The surface that this minibinder covered on the dUTP diphosphatase of Mycoplasmopsis was almost entirely helical, with leucine, isoleucine and aromatic side chains set among charged and amide groups. The 76-residue binder met it with two helices, an N-terminal loop and a C-terminal tail.

Target sequence: MDFSQIFELQKDLDQKINEKVFSVNPELEQSKHHLQSLIGLTVEVSELANEIQFFKYWKKNKNINWDKVYEEYTDLIHFLVSNANFYKINPIIEAKIVSDDLTYQFKEIFIQISKLITNPNKETLRELFELIVGVAQLIDLDYDKMFTWYLKVNQKNYNRIKNNY

Starting binder sequence: QNSQLSLSTLIFLYNSALERAKNSGGRLAKIWASAAEIVARAIAAAIANGDDDLDDFDDDDDDDDDDDDDSRFFRF

All structures and judgments of binding here were predicted by computation, and none was measured. Each variant was made from, and compared with, the best design so far, called the parent.

R20L replaced an arginine on the binder's first helix that hydrogen-bonded to target Asn154 and Gln155 and lay against Tyr158. The mutation was expected to hurt. Leucine only grazed Gln155, the binder shifted, and its Phe12 lost contact with that glutamine. This polar patch probably needed the reach and hydrogen-bond donors of arginine.

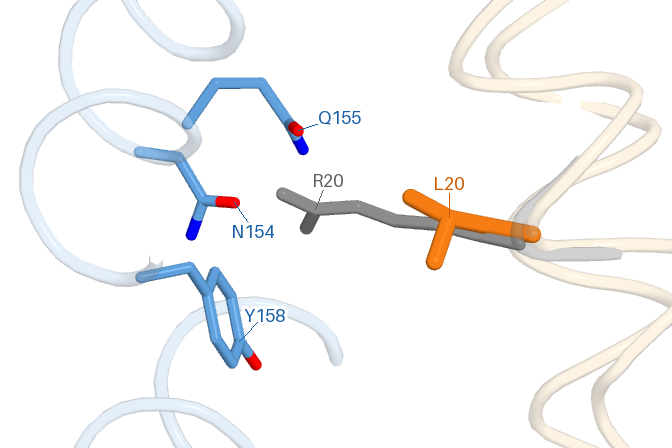
R20L beside target Asn154, Gln155 and Tyr158, with the old side chain gray, the new one orange and target residues blue. In every panel, a dashed line is a polar contact in that particular model; the text goes by what most predictions agree on, which may be fewer bonds.

In the binder's N-terminal loop, L5D altered a leucine resting on target Thr148, Trp149 and Lys152. Aspartate was expected to hurt binding. The variant could not be placed reliably on the target, plausibly because a short, charged side chain is a poor substitute for nonpolar packing.

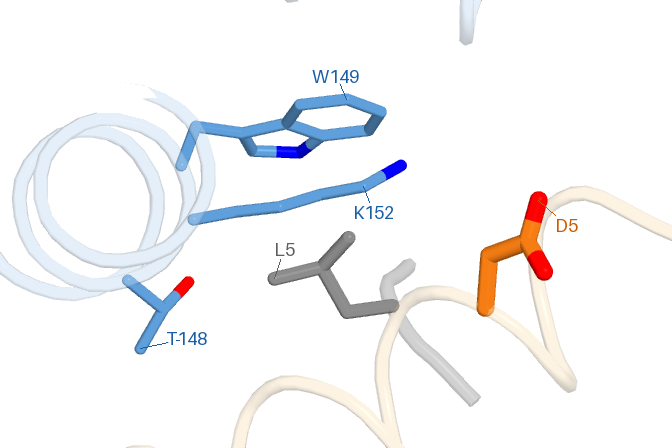
L5D overlaid on the parent's pose, near target Thr148, Trp149 and Lys152.

L5A+A35G+D70E shortened the same leucine, removed a second-helix methyl group from against target Phe147 and Leu151, and lengthened a loop aspartate with no steady partner. Together they were expected to hurt. Again no dependable binding arrangement emerged. Lost packing or a helix loosened by glycine could have been responsible.

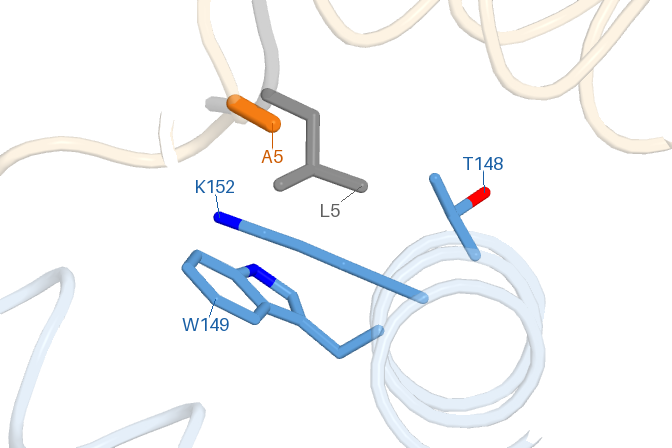
L5A with target Thr148, Trp149 and Lys152.

D67E+F73Y changed a binder loop aspartate that made no lasting contact and a tail phenylalanine that touched target Ile17. Little difference in binding was expected. Glu67 stayed free, but in a shifted pose Tyr73 hydrogen-bonded to target Gln10, Asp14 and Ser82 and nestled among Leu13, Ile17, His78 and Phe79. The contacts did not explain why this brought no gain.

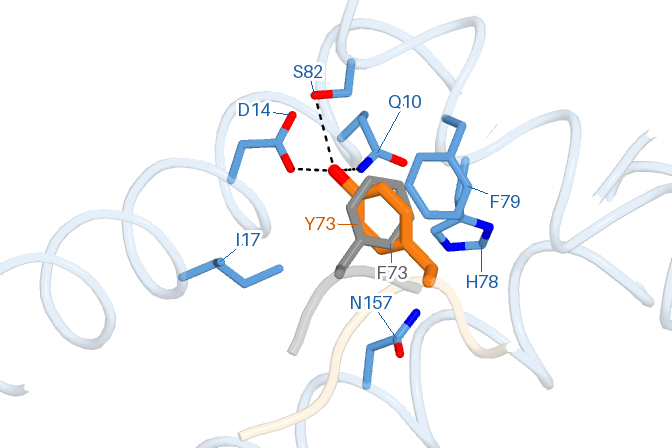
F73Y among target Gln10, Asp14, Ile17, His78, Phe79 and Ser82.

L5T+F76L replaced the binder leucine lying on target Thr148, Trp149 and Lys152, along with the terminal phenylalanine, which had no steady contact. The pair was expected to hurt, and the binder's placement became uncertain. All three variants lacking Leu5 shared this result, suggesting a need for its nonpolar bulk, although only L5D tested the position alone.

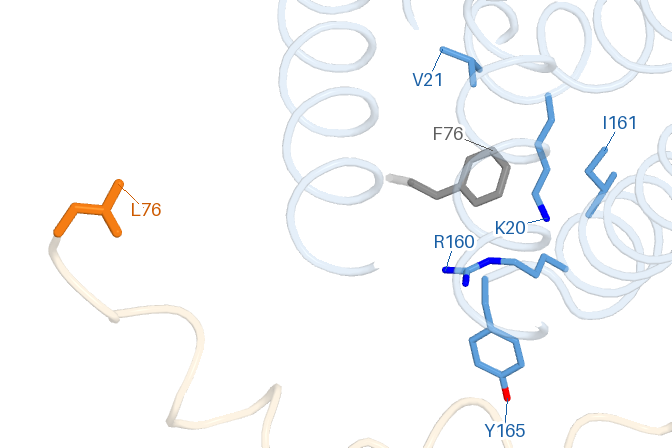
F76L overlaid on the parent's pose, near target Lys20, Val21, Arg160, Ile161 and Tyr165.

L28V+R72P+F76P involved binder Leu28, which leaned on target Asp12 from the second helix, binder Arg72, which brushed target Phe79, and the unengaged Phe76. This combination was expected to hurt. The binder moved, its positions 28 and 72 held no steady contact, and its Trp32 left target Leu151, while Pro76 found target Trp58. Poorer helix packing and a stiffened tail were both possible causes.

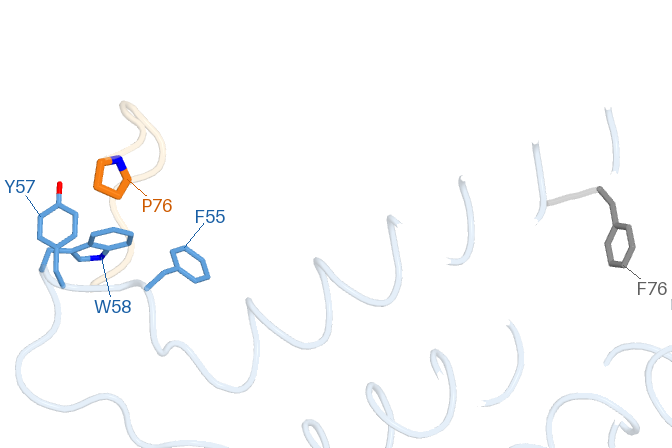
F76P near target Phe55, Tyr57 and Trp58, with the parent overlaid on the new pose.

Q4R+R20A+F76I changed a loop glutamine that grazed target Asp67, the arginine bonded to target Asn154 and Gln155, and the free terminal residue. The expectation was that they would hurt. Arg4 made only glancing contacts, and Ala20 and Ile76 no steady ones. The repositioned binder gained a backbone hydrogen bond from Ser3 to target Lys145, but its Phe12 and Ser16 both released target Gln155, echoing the loss seen with R20L.

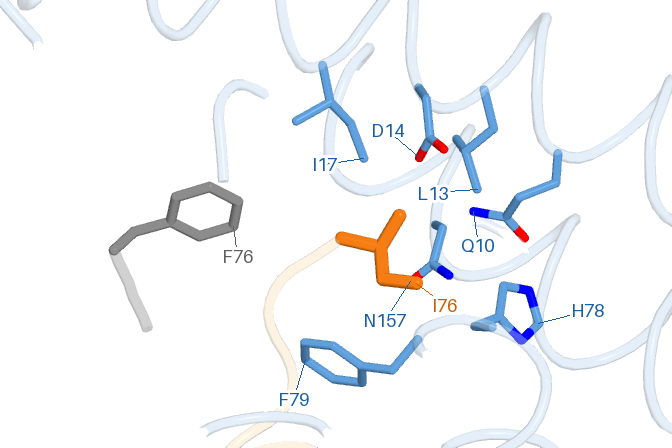
F76I near target Gln10, Leu13, Asp14, Ile17, His78 and Phe79, with the parent overlaid on the new pose.

F73Y alone added a hydroxyl to the binder ring touching target Ile17. It was expected to leave binding about the same. The pose shifted, and this time the tyrosine found no steady partner, so its earlier hydrogen bonds appeared not to be a dependable feature.

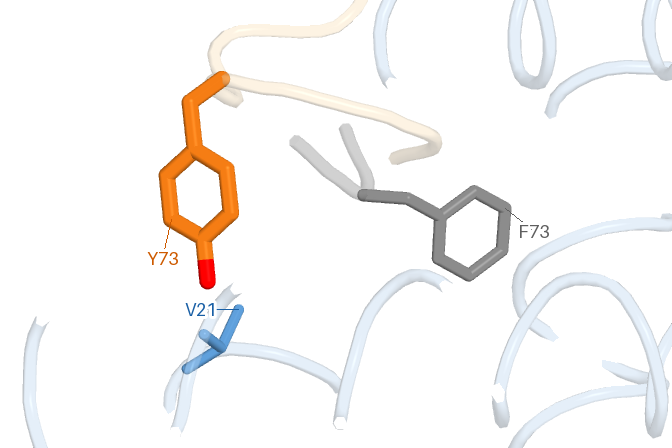
F73Y near target Val21, with the parent overlaid on the new pose.

W32Y+A42Q+F73Y joined that tail mutation to two in the second helix, where Trp32 covered target Leu9 and Leu151 and Ala42 just reached target Thr148. The set was expected to help, and this variant became the parent. Tyr32 kept the Leu9 contact, Gln42 hydrogen-bonded to target Thr148 and the backbone of Asp144, and Tyr73 again bonded to target Gln10, Asp14 and Ser82. As the pose shifted, the binder's N-terminal loop gained contacts and its first helix lost some. The new polar bonds may have contributed, but no single mutation could be credited.

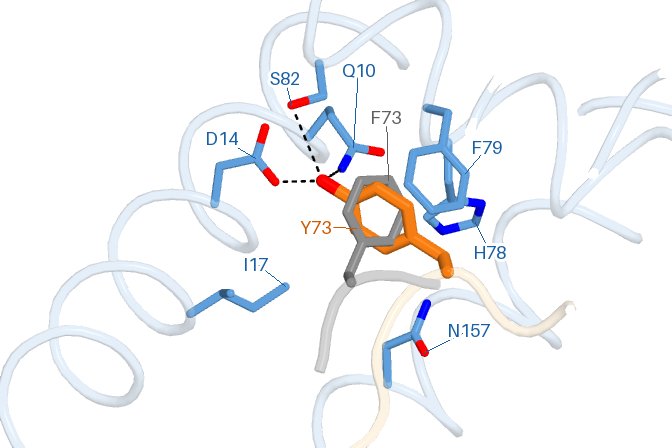
F73Y surrounded by target Gln10, Asp14, Ile17, His78, Phe79 and Ser82.

I38F+R72H replaced a second-helix isoleucine lying on target Asp144 and Phe147, and a tail arginine that paired with target Asp75 but sat near the like charge of Lys68. These mutations were expected to help greatly, and both were carried forward. Phe38 kept the old contacts and extended to target Thr148 and Leu151, binder Leu13 regained Leu151, and His72 had no steady partner. The broad ring probably covered this patch more fully, though relief of charge repulsion may also have mattered.

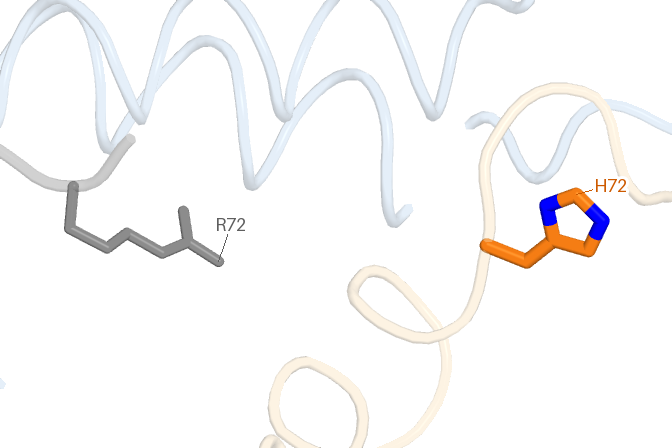
R72H with the parent overlaid on the new pose and no target residue close enough to draw.

R20E+D59Q+D62S altered three charged binder residues. Arg20 now formed a salt bridge with target Asp12 in addition to its earlier contacts, while loop residues Asp59 and Asp62 paired with target Lys152 and Lys156. The changes were expected to hurt badly. All three bridges vanished, leaving Glu20 and Ser62 in faint contact with target Lys162 and Lys152, respectively. Lost charge complementarity was the likely reason.

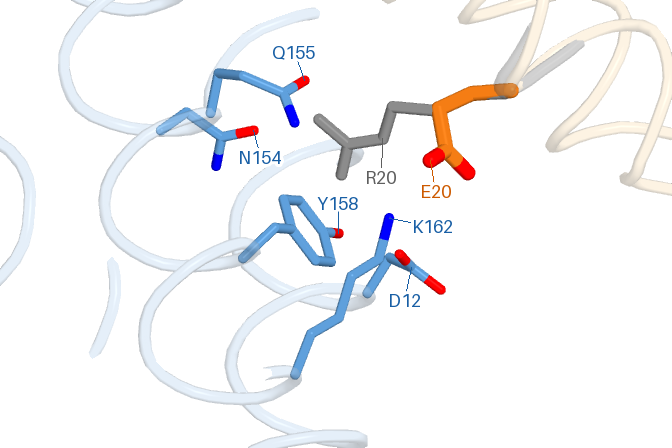
R20E with target Asp12, Asn154, Gln155, Tyr158 and Lys162.

Q1E changed the binder's first residue, which rested on target Trp66 and made a backbone hydrogen bond to Tyr70. It was expected neither to help nor to hurt, and was not kept. Glutamate gave up both contacts and lay near the like-charged target Asp140, suggesting that this terminal position contributed little.

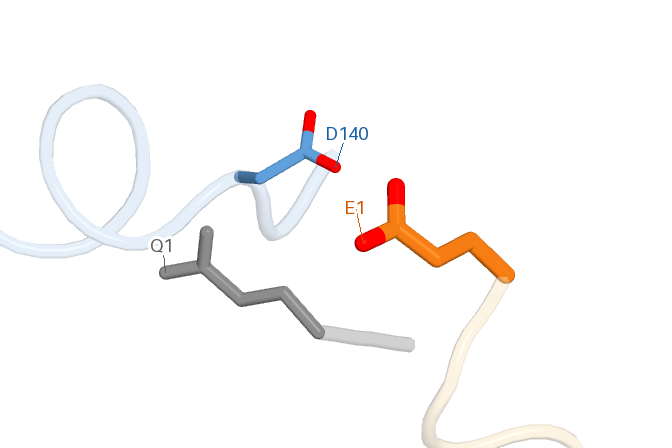
Q1E near target Asp140, with the parent overlaid on the new pose.

L13I+L28F+F38M spanned both binder helices: Leu13 touched target Leu151 and Lys152, Leu28 touched target Asp12, and Phe38 covered the patch around target Phe147. This trio was expected to hurt severely. Ile13 and Phe28 added contacts with target Thr148 and Glu8, respectively, but Met38 reached neither Thr148 nor Leu151, and binder Arg20 lost its bridge to Asp12. Removing one ring or crowding Asp12 with another may have outweighed the additions.

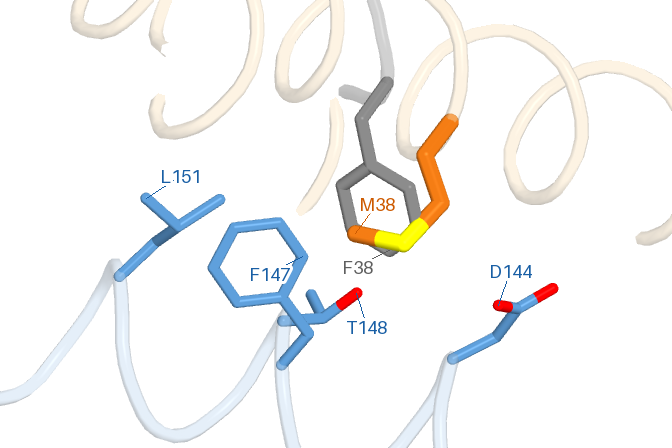
F38M against target Asp144, Phe147, Thr148 and Leu151.

F12H+Y32F+F76V changed three binder aromatics. Phe12 lay on target Gln155, Tyr32 touched target Leu9 and hydrogen-bonded to Asp12, and Phe76 had no steady partner. The mutations were expected to hurt. His12 disengaged, Phe32 kept Leu9 but lacked the hydroxyl for Asp12, and Val76 stayed free. Either lost interaction could have contributed.

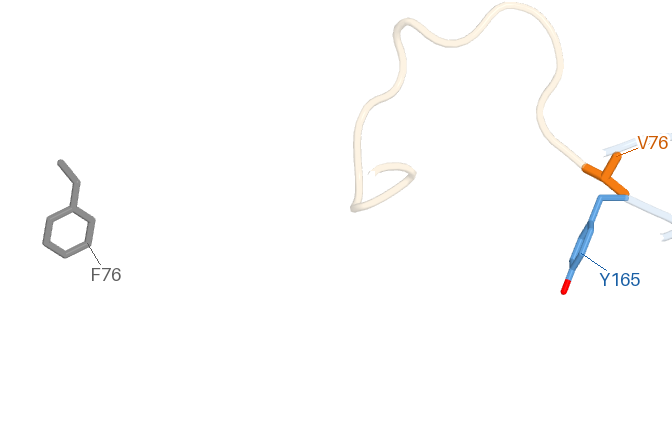
F76V near target Tyr165, with the parent overlaid on the new pose.

F38H exchanged only the binder ring covering target Asp144, Phe147, Thr148 and Leu151. Histidine was expected to hurt. It hydrogen-bonded to Thr148 and the Asp144 backbone, yet both it and binder Leu13 lost Leu151. Since isoleucine and methionine had also fallen short of that leucine, a large nonpolar ring seemed the best fit.

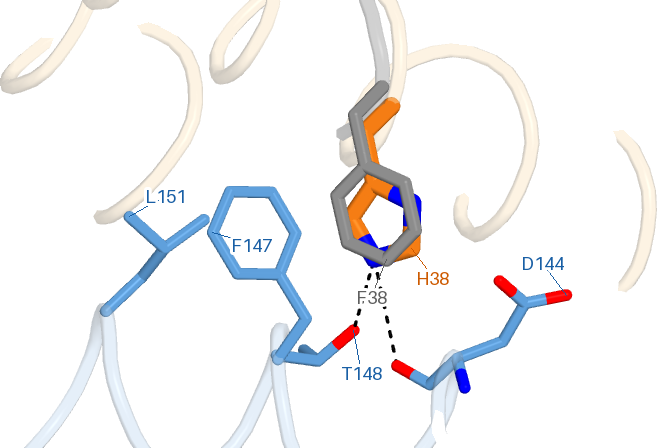
F38H against target Asp144, Phe147, Thr148 and Leu151.

S3G removed a binder loop side chain that touched target Trp66, Asp67 and Tyr70 and hydrogen-bonded to Asp67. Glycine was expected to help, and it entered the parent. Its backbone bonded to target Trp149, while binder Asn2 settled on Trp66 and made a backbone hydrogen bond to target Lys145. Glycine's flexibility probably let the loop bring its main chain closer to these partners.

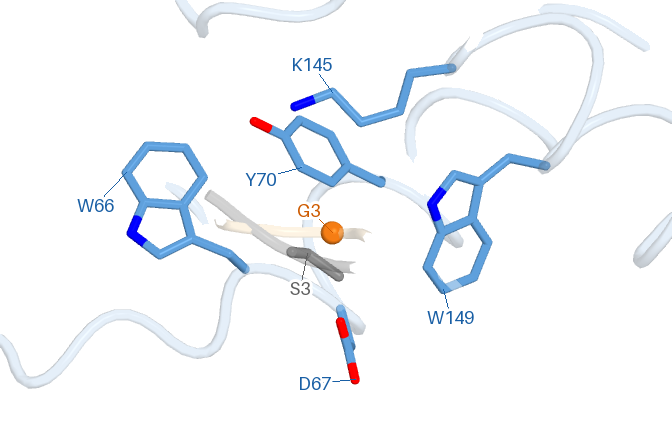
S3G with target Trp66, Asp67, Tyr70, Lys145 and Trp149.

Q42A restored the original alanine where the binder's glutamine by now only brushed target Asp144 and Thr148. The reversal was expected to hurt, so glutamine stayed. Ala42 grazed Thr148, and despite gains elsewhere, binder Phe38 lost target Leu151. Glutamine may have acted indirectly, by seating the helix for that ring.

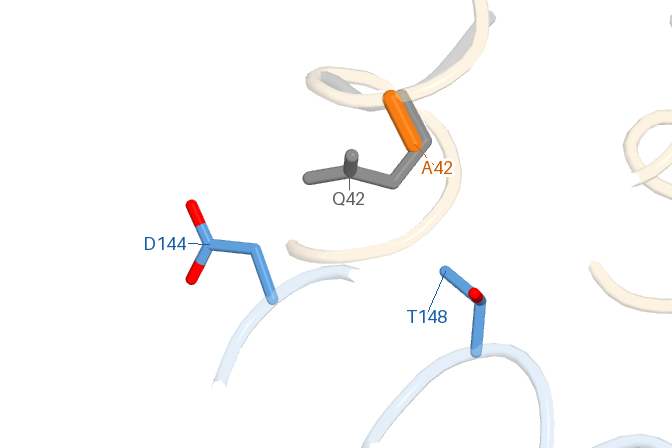
Q42A beside target Asp144 and Thr148.

The best design overall carried S3G+W32Y+I38F+A42Q+R72H+F73Y. It was predicted to bind far better than the starting design, with a confidently modelled interface.

Final binder sequence: QNGQLSLSTLIFLYNSALERAKNSGGRLAKIYASAAEFVARQIAAAIANGDDDLDDFDDDDDDDDDDDDDSHYFRF

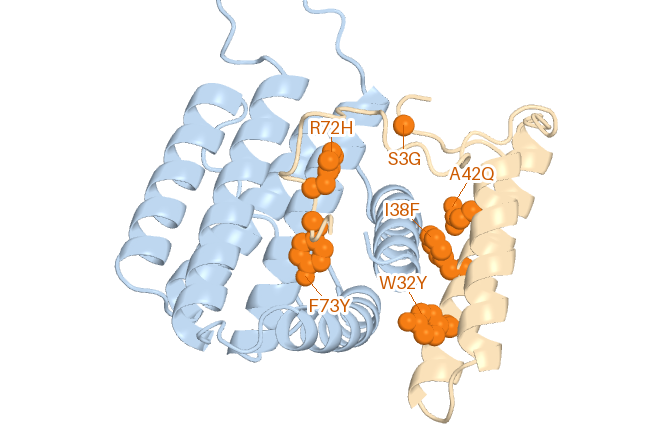
The final complex, with the target pale blue, the binder pale orange and side chains that differ from the start as orange spheres.

For this target, the predictions favored nonpolar cover of the helix running from Asp144 to Lys152, supplied by binder Leu5, Leu13, Ala35 and Phe38, with Gln42 alongside. They favored arginine at binder position 20 to link target Asp12 with Asn154 and Gln155, and glycine at binder position 3, where backbone hydrogen bonds formed. Support for binder Phe12, Leu28, Tyr32 and the loop aspartates facing target lysines came only from combined mutations. Binder Tyr73 made extensive contacts but showed no predicted benefit alone. The changes to avoid, by these predictions, were small or polar residues at binder position 5, loss of the long, positive side chain at 20, and trading the nonpolar ring at 38 for hydrogen bonds.